# Designing a nanobody against a VOC domain-containing protein

A tyrosine on one strand of the target, with several nanobody side chains gathered around it, is the landmark of this binding site. The target is a VOC domain-containing protein from Pseudomonadota, and the binder is a nanobody of 121 residues. All structures and changes in binding described here are computed, and none has been checked by experiment.

Target sequence: MEADEKINYLELPAKDLAAIKRFYQDAFDWQFVDYGDEYCAFNDGAINGGFYQADIRSSYQSGGALIVLYSKQLEQTAAKVLNHGGTIVKAIFTFPGGRRFHFSDPNGNELAVWSDK

Starting nanobody: QVQLQESGGGLVQPGGSLRLSCAASGRTDGALPMSWFRQAPGKEREFVATAVVATGRTFYADSVQGRFTVSRDNAKNTVYLQMNSLKPEDTAVYYCAILIADDSNTLIEYWGQGTQVTVSS

Predicted structure:
Amino acid sequence: MEADEKINYLELPAKDLAAIKRFYQDAFDWQFVDYGDEYCAFNDGAINGGFYQADIRSSYQSGGALIVLYSKQLEQTAAKVLNHGGTIVKAIFTFPGGRRFHFSDPNGNELAVWSDK
Amino acid sequence: QVQLQESGGGLVQPGGSLRLSCAASGRTDGALPMSWFRQAPGKEREFVATAVVATGRTFYADSVQGRFTVSRDNAKNTVYLQMNSLKPEDTAVYYCAILIADDSNTLIEYWGQGTQVTVSS
Repeated sequence: MEADEKINYLELPAKDLAAIKRFYQDAFDWQFVDYGDEYCAFNDGAINGGFYQADIRSSYQSGGALIVLYSKQLEQTAAKVLNHGGTIVKAIFTFPGGRRFHFSDPNGNELAVWSDK
Repeated sequence: QVQLQESGGGLVQPGGSLRLSCAASGRTDGALPMSWFRQAPGKEREFVATAVVATGRTFYADSVQGRFTVSRDNAKNTVYLQMNSLKPEDTAVYYCAILIADDSNTLIEYWGQGTQVTVSS
């Protein structure tokens, strides 16, 4: 049963679904189910979502929602992003309460990862 | 647990139409896609169409694009597959499915029992 009036599903674009699946599987262990060639659904262990095939990207600078992941080992997570085809768009910086970096996935969607370690 | 029940299959001549239904019961996550797959004799099960419930998007295999339409009746928790301009190569057992990528590294699959569609003159 869904939690009433809570965030329930995330949806992001990708031009190349195979590449985007490989990235999130390898860097973050997201699990995917294919629905043909133009959609795949995922679960990251906490929330359901999907990628739809489209030649657009989710842009934080244009006011898109920023998805922020948590990591216990922020430098190791940044290395995984780079090793699997992502790009660091803001290097690790400090703020009150923790540290964070921003990355772009292979489609150009911007996400962030934070840590209190 | 989720149970899926297909109906609406049958024998139809080439160029004809059929409408399949899939009723879901039990504990369903309303956001998960509901999908149609098919399996012809001697072939692997293949994707046909899906409706992404949370967002309203629909997707189709190339082989059925423009001929098949997937839709959903949210009040009845039922997904439909309208099949127009049927061809002999559409002959298959059609399955309704809900597939869940589970955080325990397993794929949870709910499949209906299937409904036979035969397109023959």

Residues are numbered sequentially along each chain, without an antibody numbering scheme. Every edit is to the nanobody, and each mutant is compared with the current lead, initially the starting design.

## 1. Ala101 to Ser

What does a hydroxyl do at this CDR3 position? The mutant is predicted to bind about as well as the start and is not kept. Alanine rests against the target's Gln31 and Phe32, while serine rests against Gln31 and Asn43, apparently an even trade.

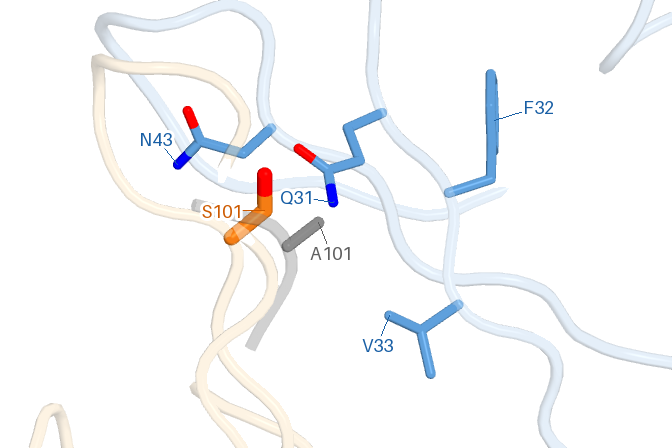
Ala101 to Ser near target Gln31, Phe32 and Asn43, with the old side chain gray, the new one orange and target residues blue. The close-ups each come from a single predicted structure, whose polar contacts are dashed; a bond that most other predictions lack is treated as absent in the text.

## 2. Arg57 to Val, Asp102 to Gln and Leu107 to Trp

How does the nanobody take two lost charges and a larger side chain? This mutant underperforms in silico, and its placement is too uncertain to interpret. Arg57 normally forms a salt bridge with target Glu11, Asp102 grazes Gln31, and Leu107 lies against Val33. Losing the bridge could matter, but no edit is isolated.

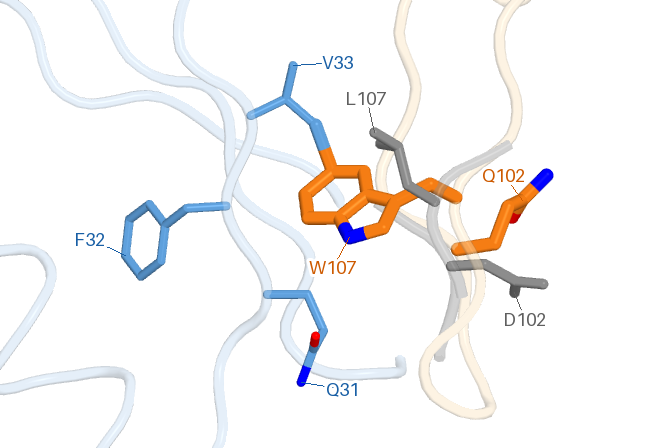
Leu107 to Trp and Asp102 to Gln near target Gln31, Phe32 and Val33.

## 3. Ile108 to Val

Does trimming a carbon from CDR3 matter? Predicted binding is essentially unchanged, and the start remains the current lead. Neither side chain has a lasting contact with the target.

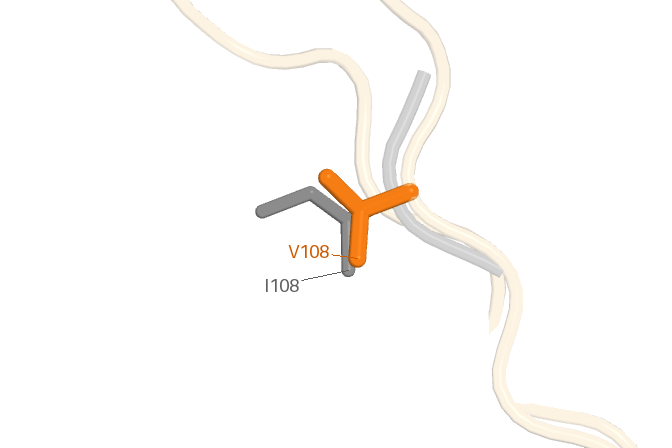
Ile108 to Val, with no target residue close enough to draw.

## 4. Pro33 to His

What happens when CDR1 trades proline for an aromatic ring? The edit is predicted to strengthen binding greatly, and this mutant becomes the current lead. Proline touches target Tyr35, whereas histidine reaches both Tyr35 and Tyr39, plausibly a better fit between the aromatic rings.

The binder also shifts. Its Leu32 meets target Tyr9, its Phe37 meets Tyr35, and its Asp29 leaves the like-charged Glu2. In exchange, Asp29 loses a hydrogen bond to target Asn48, Ala31 leaves Tyr9, and Asp62 approaches the acidic Glu38. The gain may reflect this whole rearrangement.

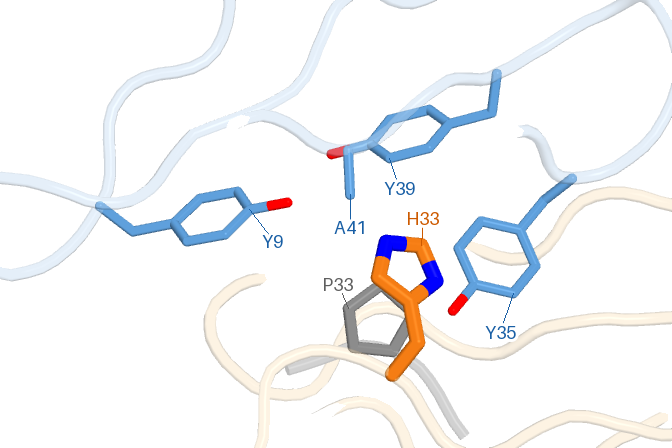
Pro33 to His among target Tyr9, Tyr35, Tyr39 and Ala41.

## 5. Met34 to Val, Val52 to Pro and Ala101 to Asn

How does an edit in each CDR play out? The mutant is expected to be a much weaker binder. Val52 touches target Tyr9 and Tyr39, but proline keeps only Tyr39. Asn101 gains a hydrogen bond to target Asn43 as the binder's Asn105 loses its own. Position 34 stays clear of the target, though it could affect folding.

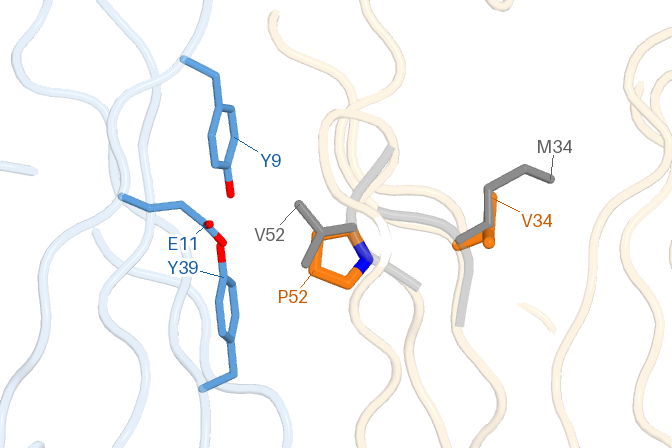
Val52 to Pro and Met34 to Val, with target Tyr9, Glu11 and Tyr39.

## 6. Asp29 to Glu, Phe59 to Ser and Asn105 to Leu

What comes of lengthening an acid, removing a ring and replacing an amide? Together they are predicted to weaken binding. Glu29 preserves the contacts with target Met1. Ser59 only brushes Glu38 and Tyr39, which phenylalanine covers along with Tyr52. Leu105 cannot make asparagine's side-chain hydrogen bonds to target Asn43 and the Gly45 backbone, a possible part of the cost.

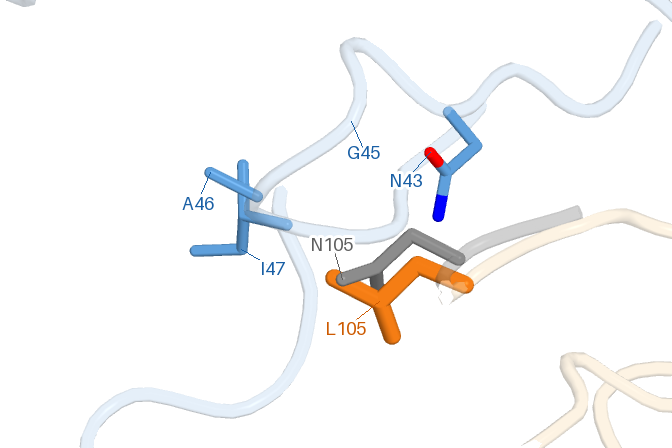
Asn105 to Leu beside target Asn43, Gly45 and Ala46.

## 7. Thr55 to Lys

How does a positive charge fare here in CDR2? The mutant is predicted to bind far worse. Threonine sits against target Glu11, so lysine might seem a natural partner, yet no reliable arrangement of the complex emerges. The long side chain may not fit, but there are no contacts to confirm that.

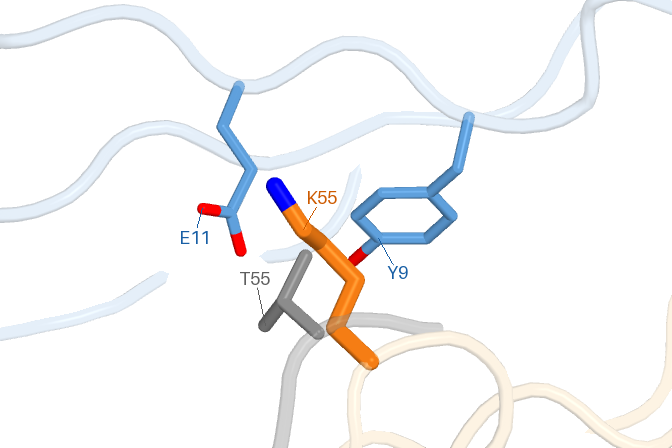
Thr55 to Lys near target Tyr9 and Glu11.

## 8. Ser35 to Thr, Phe59 to Tyr and Leu107 to Phe

What does a little more bulk at each position do? The mutant underperforms the current lead in silico. Phe107 touches more of the target, adding Phe32 and Ala41, but lacks leucine's backbone hydrogen bond to Gln31. Tyr59 loses target Tyr52. Thr35 stays against target Tyr35, while the binder's Phe37 loses it. Broader contact at one position does not guarantee a better prediction.

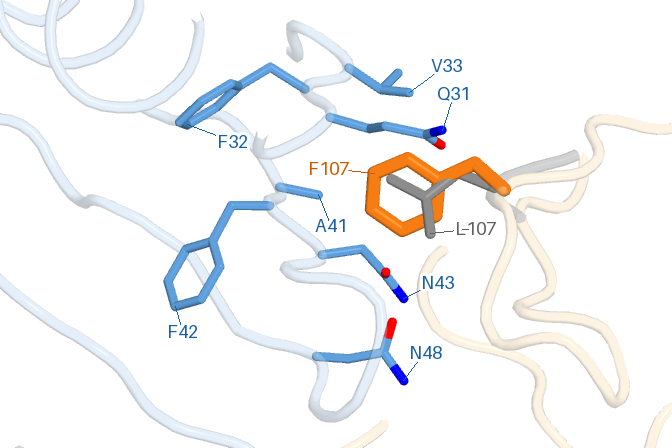
Leu107 to Phe among target Gln31, Phe32, Val33, Ala41, Phe42 and Asn43.

## 9. Leu107 to Gln

Does this CDR3 position suit a polar side chain? Glutamine is predicted to weaken binding. It hydrogen-bonds to target Asn48 and the Phe42 backbone, but gives up leucine's packing against Gln31, Val33 and Phe42 and its backbone bond to Gln31. The binder's Asn105 also loses bonds to Gln31 and Asn43. The new polar contacts apparently cannot replace leucine's fit.

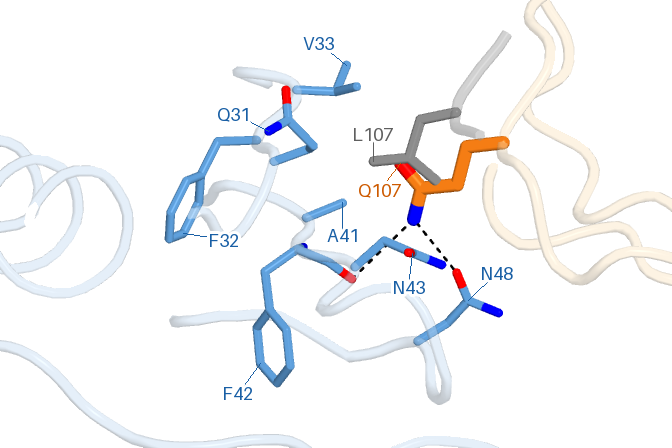
Leu107 to Gln near target Gln31, Val33, Phe42, Asn43 and Asn48.

## 10. Gly30 to Tyr, Phe59 to His and Leu107 to Ile

What follows from adding a ring, swapping another and moving a branch? A much weaker binder is expected. Tyr30 loses glycine's backbone hydrogen bond to target Glu2, His59 retains only Tyr39, and Ile107 retains only Asn43. Blame cannot be assigned, but isoleucine's reduced contact suggests that shape matters at 107 as well as hydrophobicity.

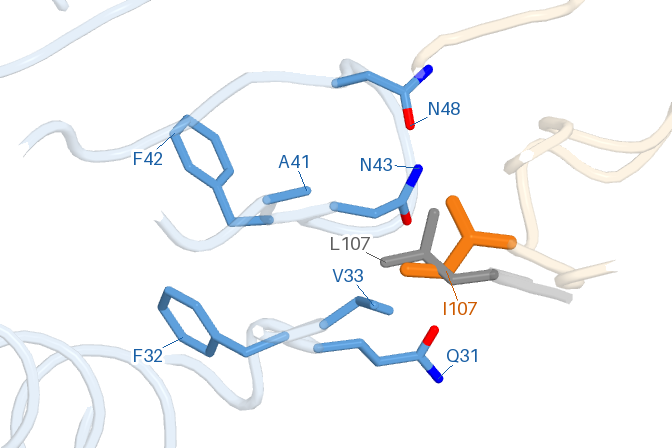
Leu107 to Ile near target Gln31, Val33, Phe42 and Asn43.

## 11. Phe59 to Ile

Does this CDR2 position need a ring? The mutant performs about the same in silico and is not kept. Isoleucine gives up target Glu38 and Tyr52 but holds Tyr39, which the binder's Arg57 now also touches. The ring therefore seems dispensable.

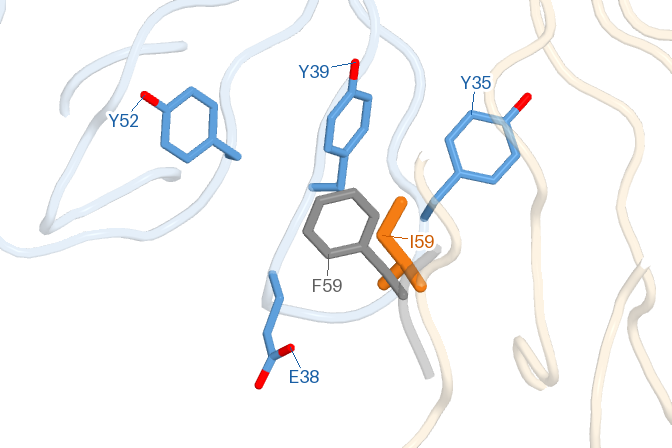
Phe59 to Ile near target Glu38, Tyr39 and Tyr52.

## 12. Asp29 to Ile, Ala101 to Val and Leu107 to Val

How do β-branched side chains fare here? The mutant is predicted to bind much worse. Ile29 loses target Met1. Val101 spreads over the patch from Gln31 to Val33 plus Phe42 and Asn43, much of it formerly covered by Leu107, while Val107 keeps only Val33. The binder shifts and its His33 leaves target Tyr39, so repacking CDR3 may disturb distant contacts.

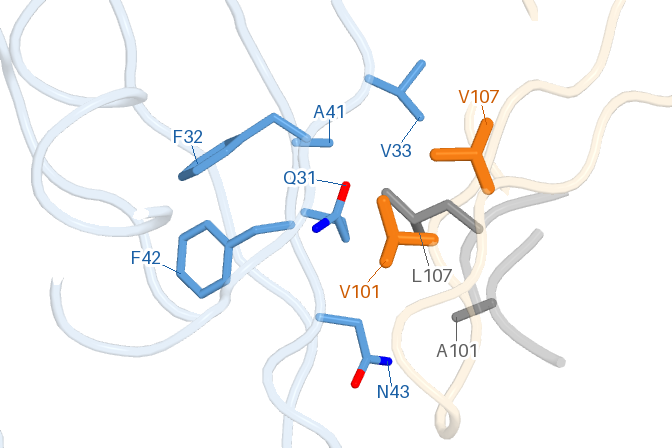
Leu107 to Val and Ala101 to Val near target Gln31, Val33, Phe42 and Asn43, with the old binder laid onto the new pose.

## 13. Asp102 to Ser

What does removing this CDR3 charge do? It is predicted to weaken binding. Neither residue consistently touches the target, so direct contacts offer no explanation. However, the binder's Asn105 loses target Asn43 and its Glu109 loses a hydrogen bond to Tyr35, hinting that aspartate helps shape the loop.

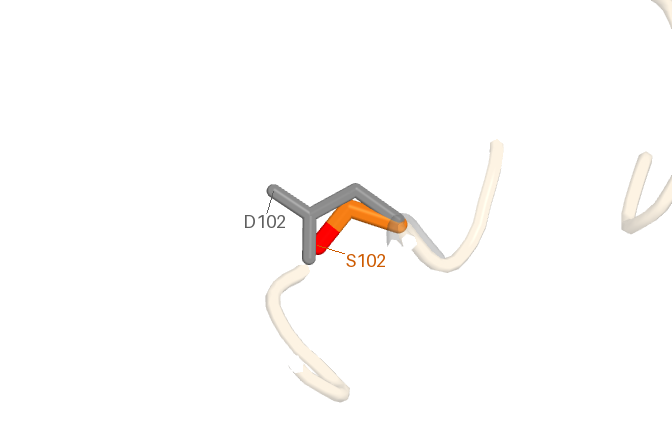
Asp102 to Ser, with no target residue near enough to show.

## 14. Leu32 to Ser, Thr106 to Asn and Glu109 to Leu

What is the net effect of these polarity changes? Predicted binding hardly moves, and the current lead stays. Ser32 keeps target Asn48 but releases Tyr9, which the binder's His33 picks up, perhaps compensating. Leu109 loses the hydrogen bond to target Tyr35, and position 106 still only skims Gln31.

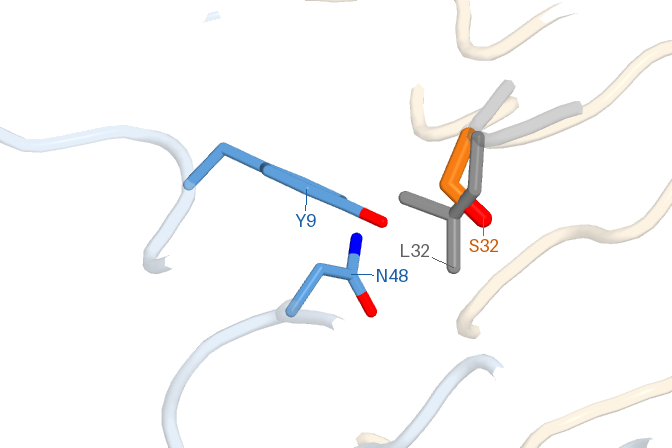
Leu32 to Ser near target Tyr9 and Asn48.

## 15. Asp29 to Ser

How much does this CDR1 acid contribute? The mutant is expected to be an equally good binder and is not carried forward. Aspartate touches target Met1 and hydrogen-bonds to its backbone, while serine merely grazes Met1 and Glu2. This hold on the chain's end seems to add little.

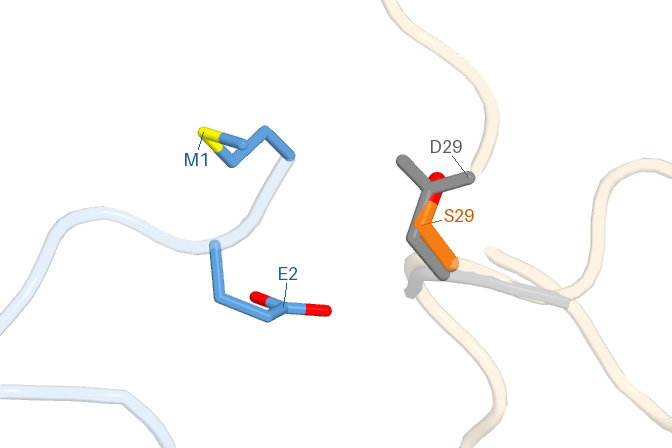
Asp29 to Ser beside target Met1 and Glu2.

## 16. Ala54 to Phe

How does a ring compare with a methyl here in CDR2? The mutant underperforms by a wide margin in silico. Both side chains lie against target Tyr9, so the ring finds no new partner, and the binder's Gly30 loses its backbone bond to Glu2. Crowding is plausible, though the contacts do not explain so large a drop.

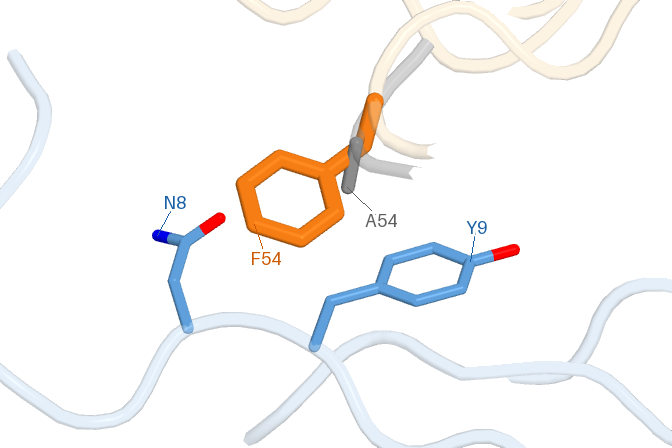
Ala54 to Phe beside target Asn8 and Tyr9.

## 17. Ser35 to Thr

What does this extra methyl do on its own? The mutant is predicted to bind worse. Threonine touches target Tyr35 as serine does, but the binder's Phe37 loses that ring, just as in mutant 8. Space around the tyrosine appears tight.

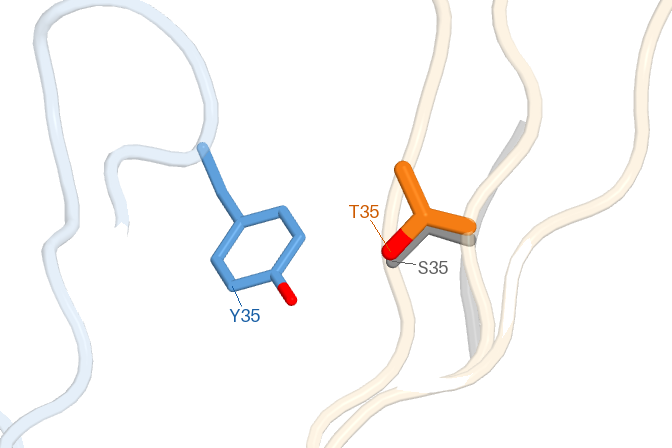
The binder's Ser35 to Thr beside target Tyr35.

## 18. Ala31 to Leu, Phe59 to Tyr and Ala101 to Ser

How do a longer side chain and two hydroxyls combine? The mutant outperforms the current lead in silico and replaces it. Ser101 hydrogen-bonds to target Asn43 and Asn48, which alanine only brushes, and the binder's Leu107 gains Phe32. Leu31, like alanine, hardly reaches target Glu2, and Tyr59 keeps only Tyr39. Serine's bonds are an appealing explanation, but that edit alone was neutral in the starting design, so credit stays with the combination.

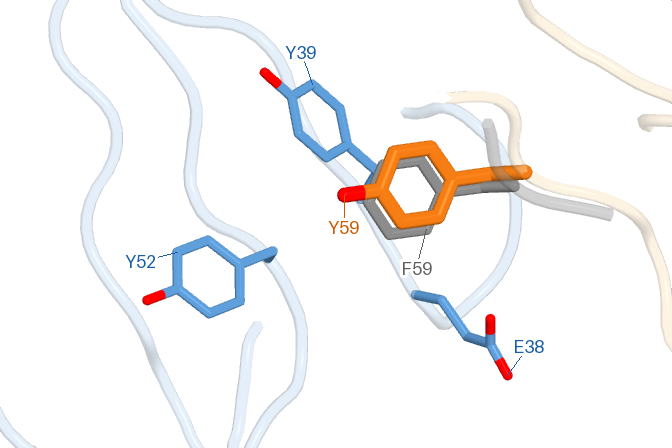
Phe59 to Tyr near target Glu38, Tyr39 and Tyr52.

## What the target wants

The best design is mutant 18, carrying Ala31 to Leu, Pro33 to His, Phe59 to Tyr and Ala101 to Ser. It is predicted to bind far better than the start, with a confidently modelled interface.

Final nanobody: QVQLQESGGGLVQPGGSLRLSCAASGRTDGLLHMSWFRQAPGKEREFVATAVVATGRTYYADSVQGRFTVSRDNAKNTVYLQMNSLKPEDTAVYYCAILISDDSNTLIEYWGQGTQVTVSS

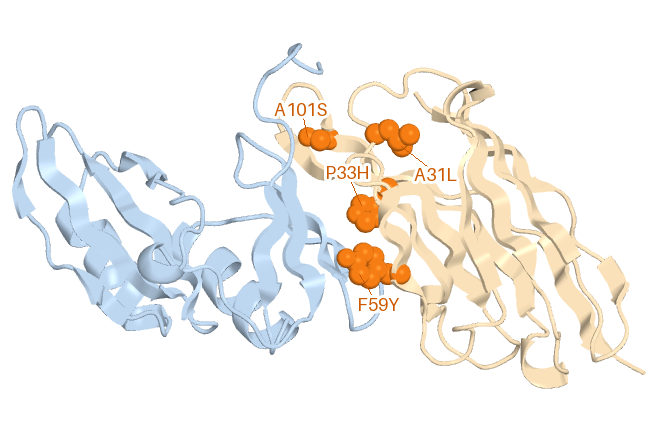
The final complex, with the target pale blue, the binder pale orange and side chains that differ from the start as orange spheres.

The predictions favor close packing around the target's tyrosines. Binder His33 spans Tyr35 and Tyr39, while Ser35, Phe37, Phe47, Thr50 and Leu99 surround Tyr35. Small side chains suit binder positions 35 and 54, and position 59 accepts an aromatic or aliphatic partner for target Tyr39. The best design also keeps Thr55 and the salt bridge from its Arg57 to target Glu11.

In CDR3, they favor leucine at 107 against target Val33 and Phe42, aspartate at 102, and compact polar residues, Ser101 and Asn105, bonding to target Asn43. Positions 29 and 108 appear more forgiving. The edits to avoid, by these predictions, are added bulk at 35 or 54, lysine at 55, serine at 102 and glutamine at 107.